# Designing a minibinder against UPF0102 protein A2X78_03900

The target is UPF0102 protein A2X78_03900, from Gammaproteobacteria.

Target sequence: MRQNNQRFLGQLAEKAAAAYLQKQGLKLLSANYNCKMGEIDIIMQQGEIYVFVEVRYREGDDCGSSLESVTRAKQNKIIRAAKFYLLENNLYDKKICRFDVVSSKPYAKDSEILWIKDAFWVKY

Starting binder: MSLKQKIIELILEVDKLVEDYPELQRVEGDVLRVYSKFISEGKYKKVLREILALAEQMKEVLRTLDIPEERKERIAKKIEEFVKKVAEVASQ

The two are predicted to dock like this:
Amino acid sequence: MRQNNQRFLGQLAEKAAAAYLQKQGLKLLSANYNCKMGEIDIIMQQGEIYVFVEVRYREGDDCGSSLESVTRAKQNKIIRAAKFYLLENNLYDKKICRFDVVSSKPYAKDSEILWIKDAFWVKY
Amino acid sequence: MSLKQKIIELILEVDKLVEDYPELQRVEGDVLRVYSKFISEGKYKKVLREILALAEQMKEVLRTLDIPEERKERIAKKIEEFVKKVAEVASQ
């Protein structure tokens, strides 16, 4: 029996989220993007729109509560990592972007995925 | 880490400063415009020189702002810390 099942289950929840979004017509650009400014779980493209996705791991059947917990501090880290991605790829200020949250779990059925589009945005 | 990536980190340091010091918002915009203009041509040293010039220009603008002198001193200190970081990157 594996000792660190929560990390493995978190990775499965992210894979389920990515698969769901691909079924919805989004193209996967990157998974587990890391820079010094932060991390982005999934980067997708919907047409010309760049979509930065935070995946919230949900235990059990409580499908609503995890979406309320993306703090402003976490949002700011995700936004800065997204800016790093856009600047590095020469896309900054040239493309529309969006920040989504997906509530997921390991082996999630499509009906168990909760996708909140435009869950947060750049302020100022 | 590449020089381009180090420049991006400098740019995003300004972004973080604007959270506490909105007076610096124009500097952030100007820095991004300099980056966009010159980075595609591979002119990294030019970008760094222009960022330094913008930071020095902001020190002069700061003196004319209608804000408390103590706040001006705090912002000036942050600008000087940023200038030192840019100079360190430029010395590579």

Every structure and change in binding described here is a computed prediction, and none has been measured.

## Helix 1 and the surface around target R80

Before E19K goes on the order sheet, is it predicted to hurt binding to the target?

Yes, predicted binding suffers relative to the starting design, which remains the baseline. E19, on the binder's helix 1, forms a salt bridge with target R80. Lysine loses that bridge and only grazes target N76, while binder E9 gains a bridge to target K36. A positive side chain is probably a poor neighbour for this basic patch.

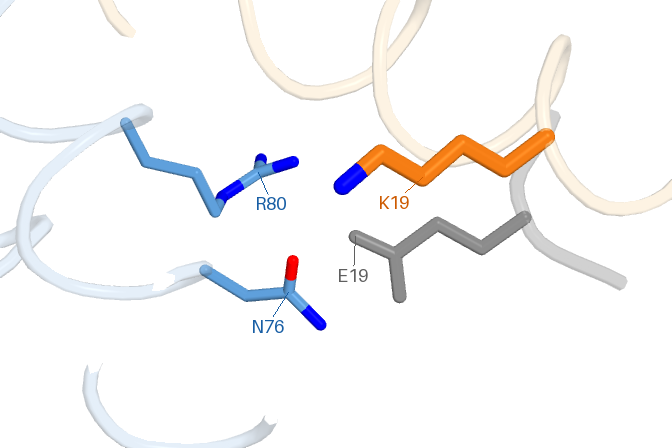
E19K near target N76 and R80, with the old side chain in gray, the new one in orange and target residues in blue. Only one of the repeated predictions is pictured each time, with dashes for its possible hydrogen bonds; only those that persist from model to model count as bonds in the text.

Is the computed effect of L12V on affinity positive, negative or null?

Strongly negative. Binder L12 lies on helix 1 against target M37, K83, F84 and L87. With valine, the model finds no reliable placement for the binder. The shorter side chain may leave too much of this largely hydrophobic surface uncovered in the starting design.

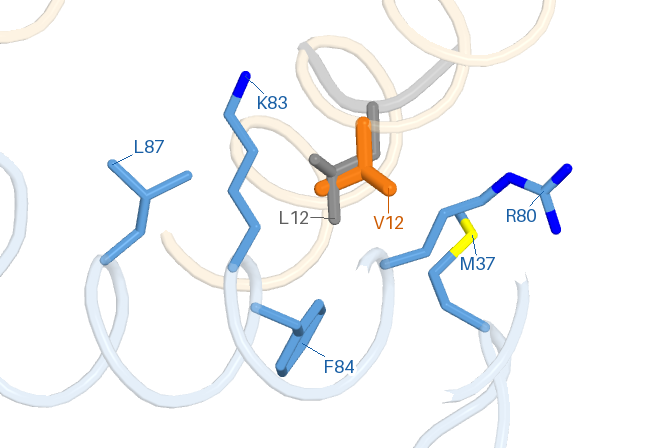
L12V with target M37, R80, K83, F84 and L87.

How would predicted binding shift if the binder took on I8V/L12H/L32I/Y35L?

It would likely weaken greatly, and no dependable pose emerges. In the baseline, binder I8 and L12 both cover target F84 and L87. On helix 2, L32 rests on target Y92, and Y35 touches target L87 and hydrogen-bonds to its backbone. A polar histidine may suit the greasy centre badly, but the edits cannot be judged separately.

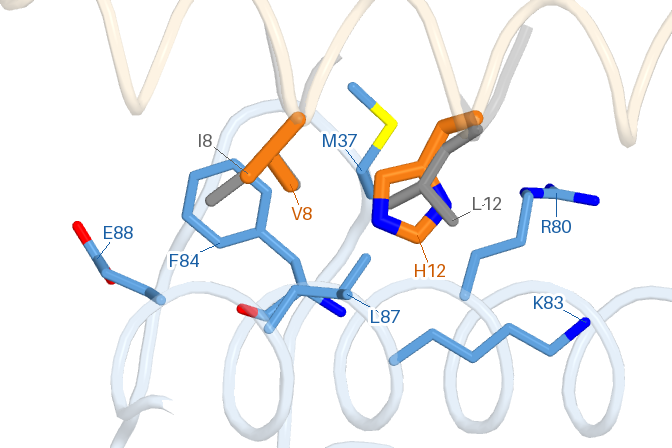
L12H and I8V with target M37, R80, K83, F84, L87 and E88.

## The binder's loop and the surface around target E88

Does the Q25A design retain, exceed or fall short of the baseline's predicted binding?

It retains it. Position 25 lies in a binder loop, where neither glutamine nor alanine keeps a lasting contact with the target. There seems to be little to gain or lose, and the baseline keeps Q25.

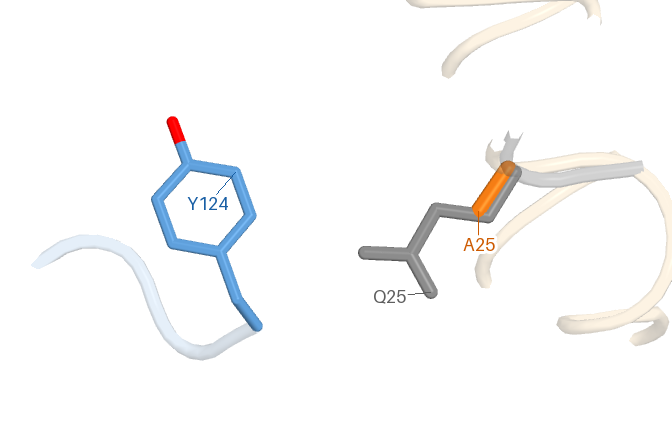
Q25A with target Y124.

Would ordering K4R mean giving up some predicted binding?

Yes, it is expected to bind less well. Binder K4, near the start of helix 1, lies against target E88 and hydrogen-bonds to its backbone and to target N90. Arginine preserves the charge and the hydrogen bonds but no longer nestles against E88. Its broad guanidinium group may fit less neatly, though the contacts alone do not settle this.

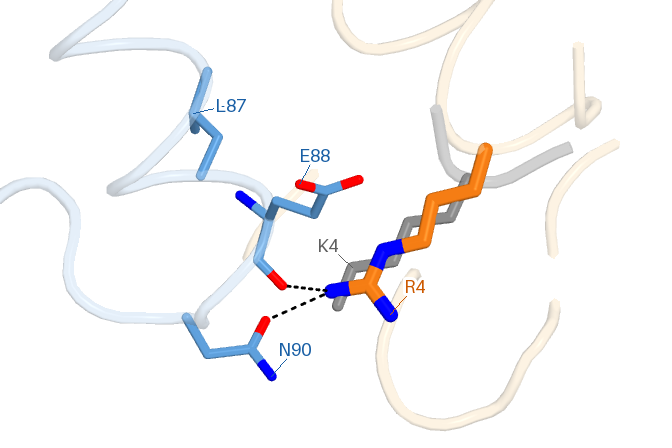
K4R with target L87, E88 and N90.

Is I8F positive, negative or null for modelled affinity?

Negative, by a wide margin. Binder I8 fits against target F84, L87 and E88, whereas the phenylalanine design cannot be placed with confidence. Both side chains are hydrophobic, so the likely problem is shape: a large, rigid ring may not fit the space that isoleucine fills.

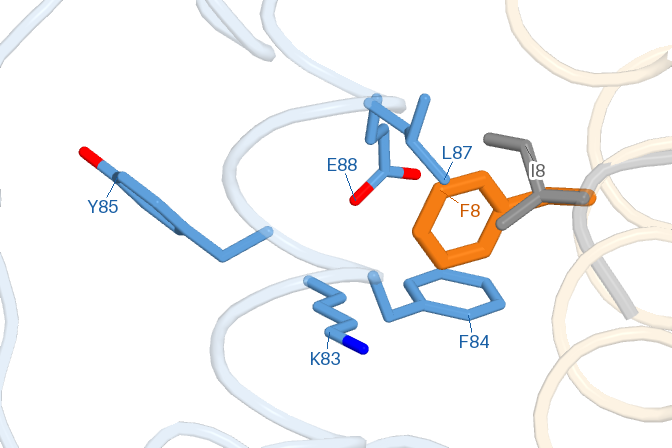
I8F laid onto the baseline's pose, with target K83, F84, Y85, L87 and E88.

What would happen to predicted binding if the binder took on Y35D?

It would probably not shift. Aspartate at this helix 2 position gives up the tyrosine's packing and backbone hydrogen bond with target L87, and binder L32 leaves target Y92. Meanwhile, binder S40 settles against target N90, and binder K16 sits near the like charge of target R80. The tyrosine's contacts appear dispensable, but without a gain the baseline keeps Y35.

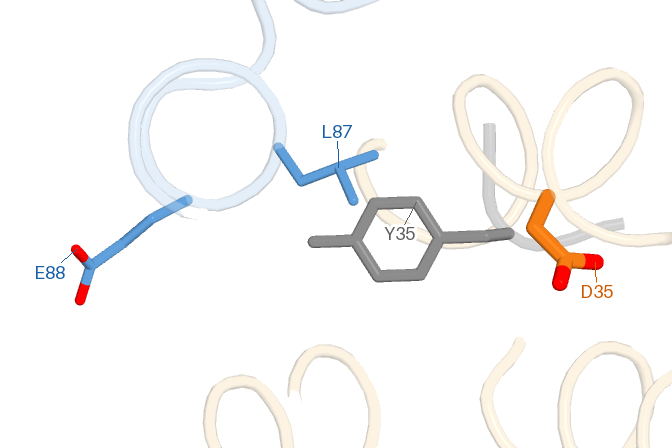
Y35D with target L87 and E88.

Does K4M/I8L/E9Q/L32M match, beat or trail the baseline in computed binding?

It trails far behind, with no trustworthy pose. Methionine cannot make the side-chain hydrogen bonds of binder K4, and glutamine removes the charge of binder E9 beside target K36 and M37. The other edits reshape hydrophobic contacts, at position 8 with target F84 and L87 and at position 32 with target Y92. Any of these could contribute.

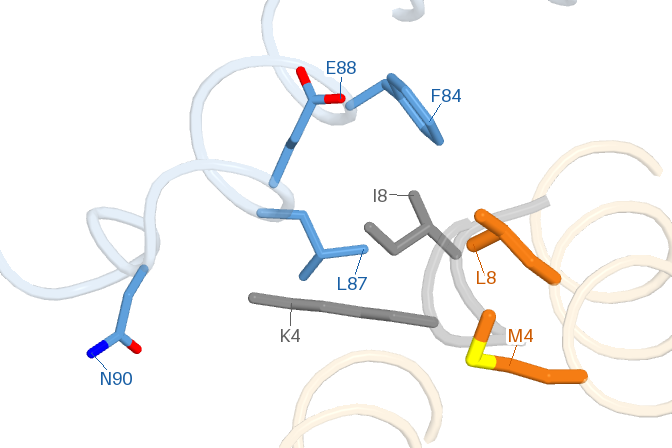
I8L and K4M with target F84, L87, E88 and N90.

Before E9K/L12R/E19N/E28D is ordered, should we expect it to harm binding?

Yes, predicted binding suffers severely, and the binder's position becomes uncertain. The edits put a positive charge beside target K36, bring another to the hydrophobic contact at binder position 12, and remove the acid that pairs with target R80. Binder E28, in the loop, has no stable contact to lose. Charge mismatch is a plausible cause, although no edit is isolated.

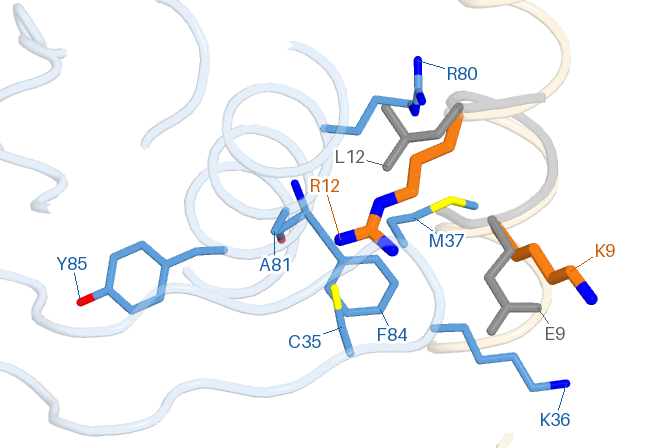
L12R and E9K laid onto the baseline's pose, with target C35, K36, M37, R80, A81, F84 and Y85.

## Helix 2 and the target loop from N90 to K94

Is the predicted effect of S40E on affinity positive, negative or null?

Positive, and this design becomes the baseline. Binder S40, on helix 2, has no persistent contact with the target. Glutamate lies against target N90 and forms a salt bridge with target K94, so its length and charge probably supply an extra anchor.

Other contacts adjust too. Binder L12 now touches target R80, E19 hydrogen-bonds to target N76, and L32 meets target K83, while Y35 lets go of target L87.

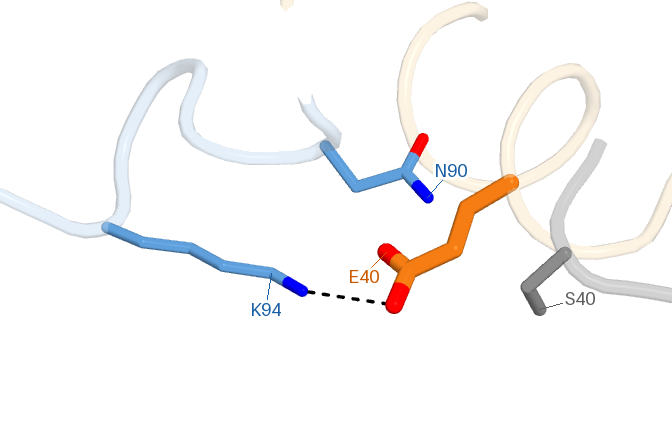
S40E with target N90 and K94.

How would modelled binding respond to K16T/E19K/R33M/E40I?

It would likely become much weaker than that of the S40E baseline. The binder's salt bridges from E19 to target R80, R33 to target D93 and E40 to target K94 all disappear. M33 and I40 still touch D93 and N90, and T16 hydrogen-bonds to R80, but K19 sits near the like charge of target K83. The pose shifts, and binder L12 loses R80. Together, these changes suggest that packing does not replace charge pairing here.

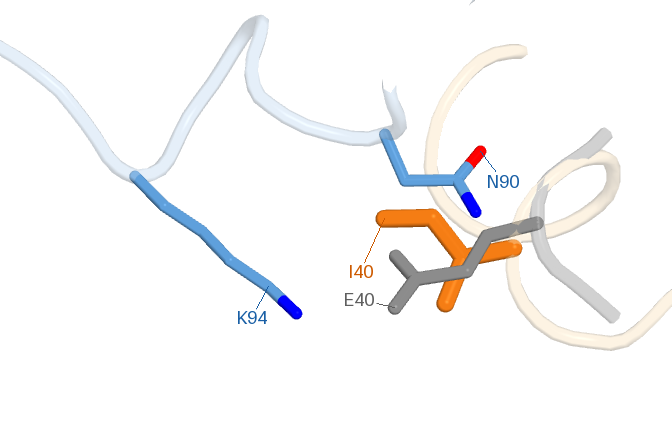
E40I with target N90 and K94.

## The helices against target F84, L87 and Y92

Does Q5K retain, exceed or fall short of the binding predicted for the baseline?

It retains it, and the edit is not carried forward. Binder Q5, on helix 1, touches target F84 and E88 and hydrogen-bonds to E88. Lysine keeps the F84 contact and forms a salt bridge with E88, while binder E13 pairs with target K36. However, binder K16 and K85 lie near the like charges of target R80 and K36, respectively, which may offset the new bridges.

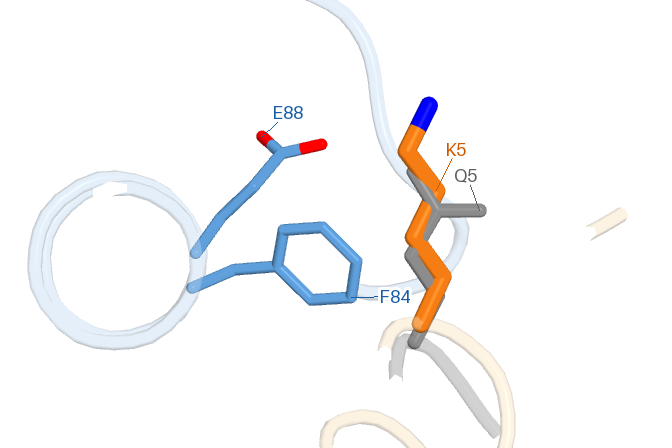
Q5K with target F84 and E88.

If L12V goes on the order sheet with S40E in place, does predicted binding pay a price?

Yes, it weakens. Binder V12 still touches target M37 and R80 but lacks leucine's reach to K83, F84 and L87. The loss is milder than it is in the starting design, and the binder keeps a defined pose, perhaps because E40 helps hold it. The baseline keeps L12.

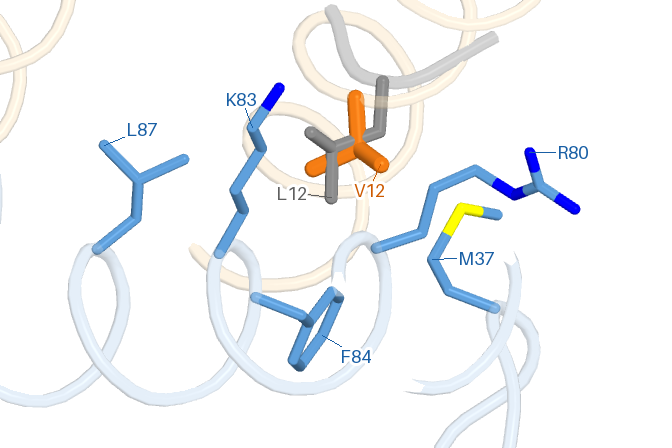
L12V in the S40E design, with target M37, R80, K83, F84 and L87.

Is Q5E/I8L/L12S/E40T positive, negative or null for computed affinity?

Heavily negative, and the model settles on no convincing complex. On the binder, E5 brings an acid next to target E88, L8 changes the shape presented to target F84 and L87, and S12 removes most of a central hydrophobic side chain. T40 cannot form the salt bridge with target K94. The blame cannot be divided among them.

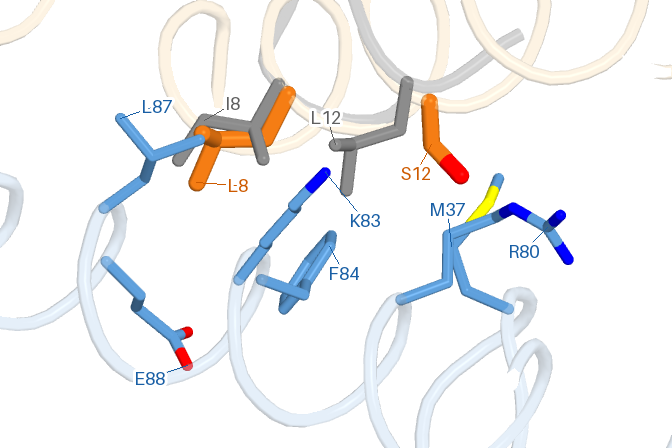
L12S and I8L laid onto the baseline's pose, with target M37, R80, K83, F84, L87 and E88.

How would S36A move predicted binding?

It would probably stay about level. Serine and alanine at this helix 2 position both rest against target Y92, so the hydroxyl seems unnecessary. Elsewhere, binder K16 lies near the like charge of target R80. The baseline is unchanged.

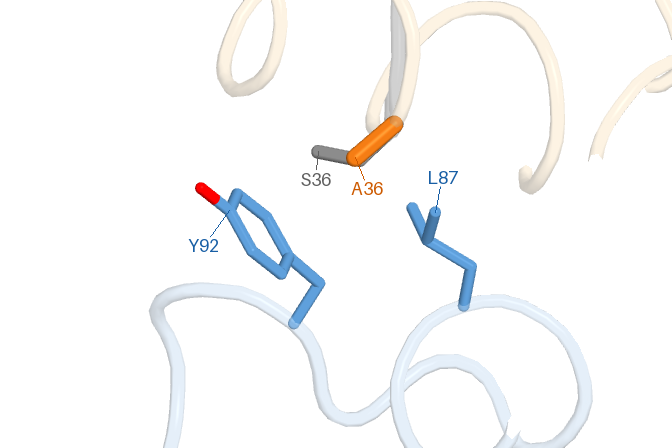
S36A with target L87 and Y92.

Does the I8V design equal, surpass or lag behind the baseline in modelled binding?

It lags behind. Binder V8 keeps target F84 and L87 but no longer reaches E88. Since both the smaller valine and the larger phenylalanine do worse than isoleucine, position 8 appears to need a close fit.

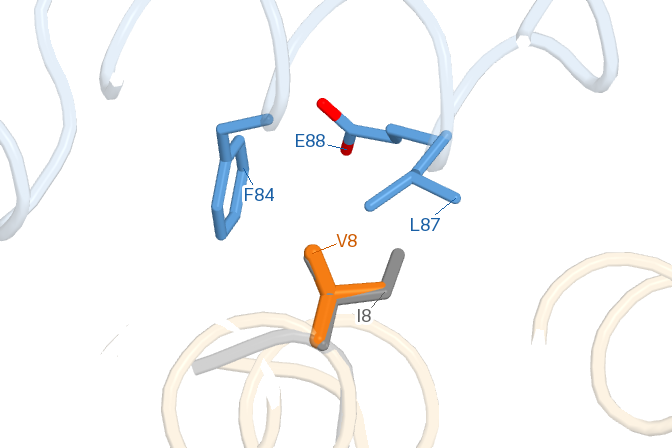
I8V with target F84, L87 and E88.

Before L12V/E19D/L32V/S36A is ordered, is it predicted to hurt binding?

No, it is predicted to help, and all these edits join S40E in the new baseline. Binder V12 touches target M37, R80 and F84, giving up K83 and L87. V32 trades target K83 for L87 while staying on Y92. A36 also stays on Y92, and the binder's loop residue D30 joins it there. D19 loses the glutamate's links to target N76 and R80, and binder K4 and Q5 no longer pack against target E88.

L12V alone weakens predicted binding and S36A alone is neutral, while E19D and L32V are never tried singly. One possibility is that smaller side chains let the helices settle differently, with V32 covering L87 in place of L12. The contacts do not establish the source of the gain.

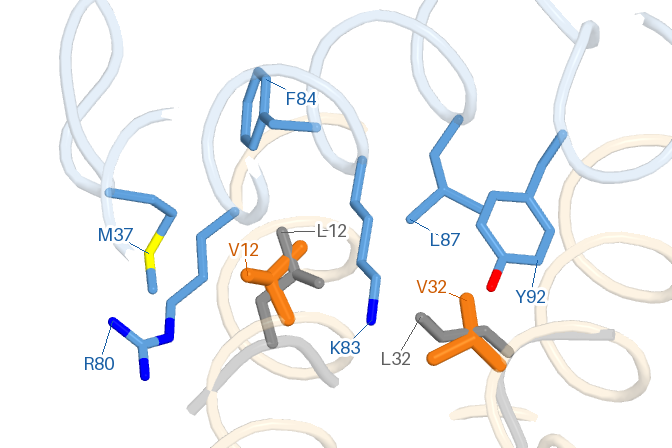
L12V and L32V with target M37, R80, K83, F84, L87 and Y92.

Is the predicted effect of D15N/D19L/V32A/E40D positive, negative or null?

Sharply negative, with no credible pose, so the baseline stands. On the binder, N15 removes the charge that pairs with target K83, A32 offers less surface to target L87 and Y92, and D40 shortens the reach toward target K94. L19 replaces an acid that has no regular contact. Several supports may weaken at once, but their separate effects are unknown.

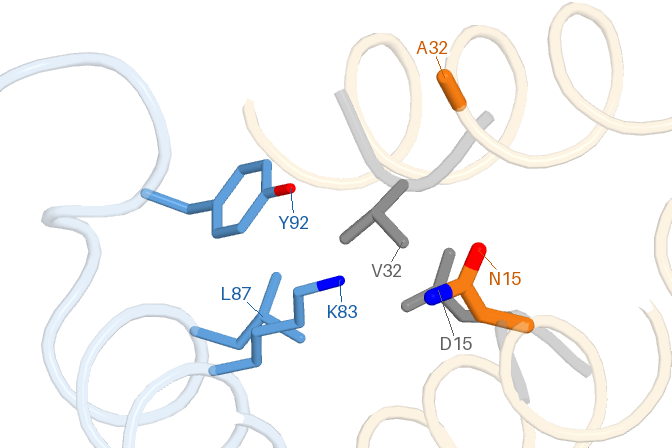
V32A and D15N laid onto the baseline's pose, with target K83, L87 and Y92.

## What this target wants from a binder

The best design overall carries L12V/E19D/L32V/S36A/S40E. It is predicted to bind far better than the starting design, with a confidently modelled interface.

Final binder: MSLKQKIIELIVEVDKLVDDYPELQRVEGDVVRVYAKFIEEGKYKKVLREILALAEQMKEVLRTLDIPEERKERIAKKIEEFVKKVAEVASQ

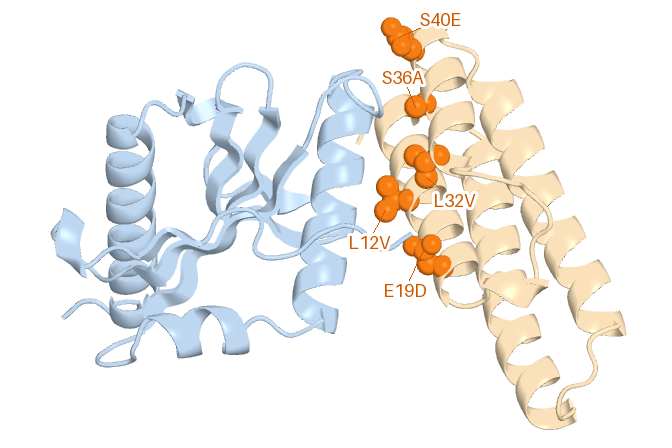
The final complex, with the target in pale blue, the binder in pale orange and side chains that differ from the start as orange spheres.

The predictions favor closely fitted aliphatic side chains over target M37, F84, L87 and Y92, supplied by binder I8, I11, V12, V32 and A36. Position 8 does best with isoleucine among the residues tried. Position 12 depends on context: leucine beats valine as a single edit, and valine succeeds only alongside E19D/L32V/S36A.

Around this centre, the predictions favor matched charges and hydrogen bonds. Glutamate at binder position 40, paired with target K94, is the only single edit that improves predicted binding. Binder D15 pairs with target K83 and R33 with target D93, although neither is tested alone. Lysine is preferred to arginine at position 4, beside target E88. Binder positions 5, 25, 35 and 36 tolerate the single edits tried.

The predictions argue against enlarging or shrinking binder I8, placing lysine at position 19 near target R80 and K83, and combinations that strip away several salt bridges. Every design with a polar or charged residue at position 12 also fares very poorly, though each carries other edits.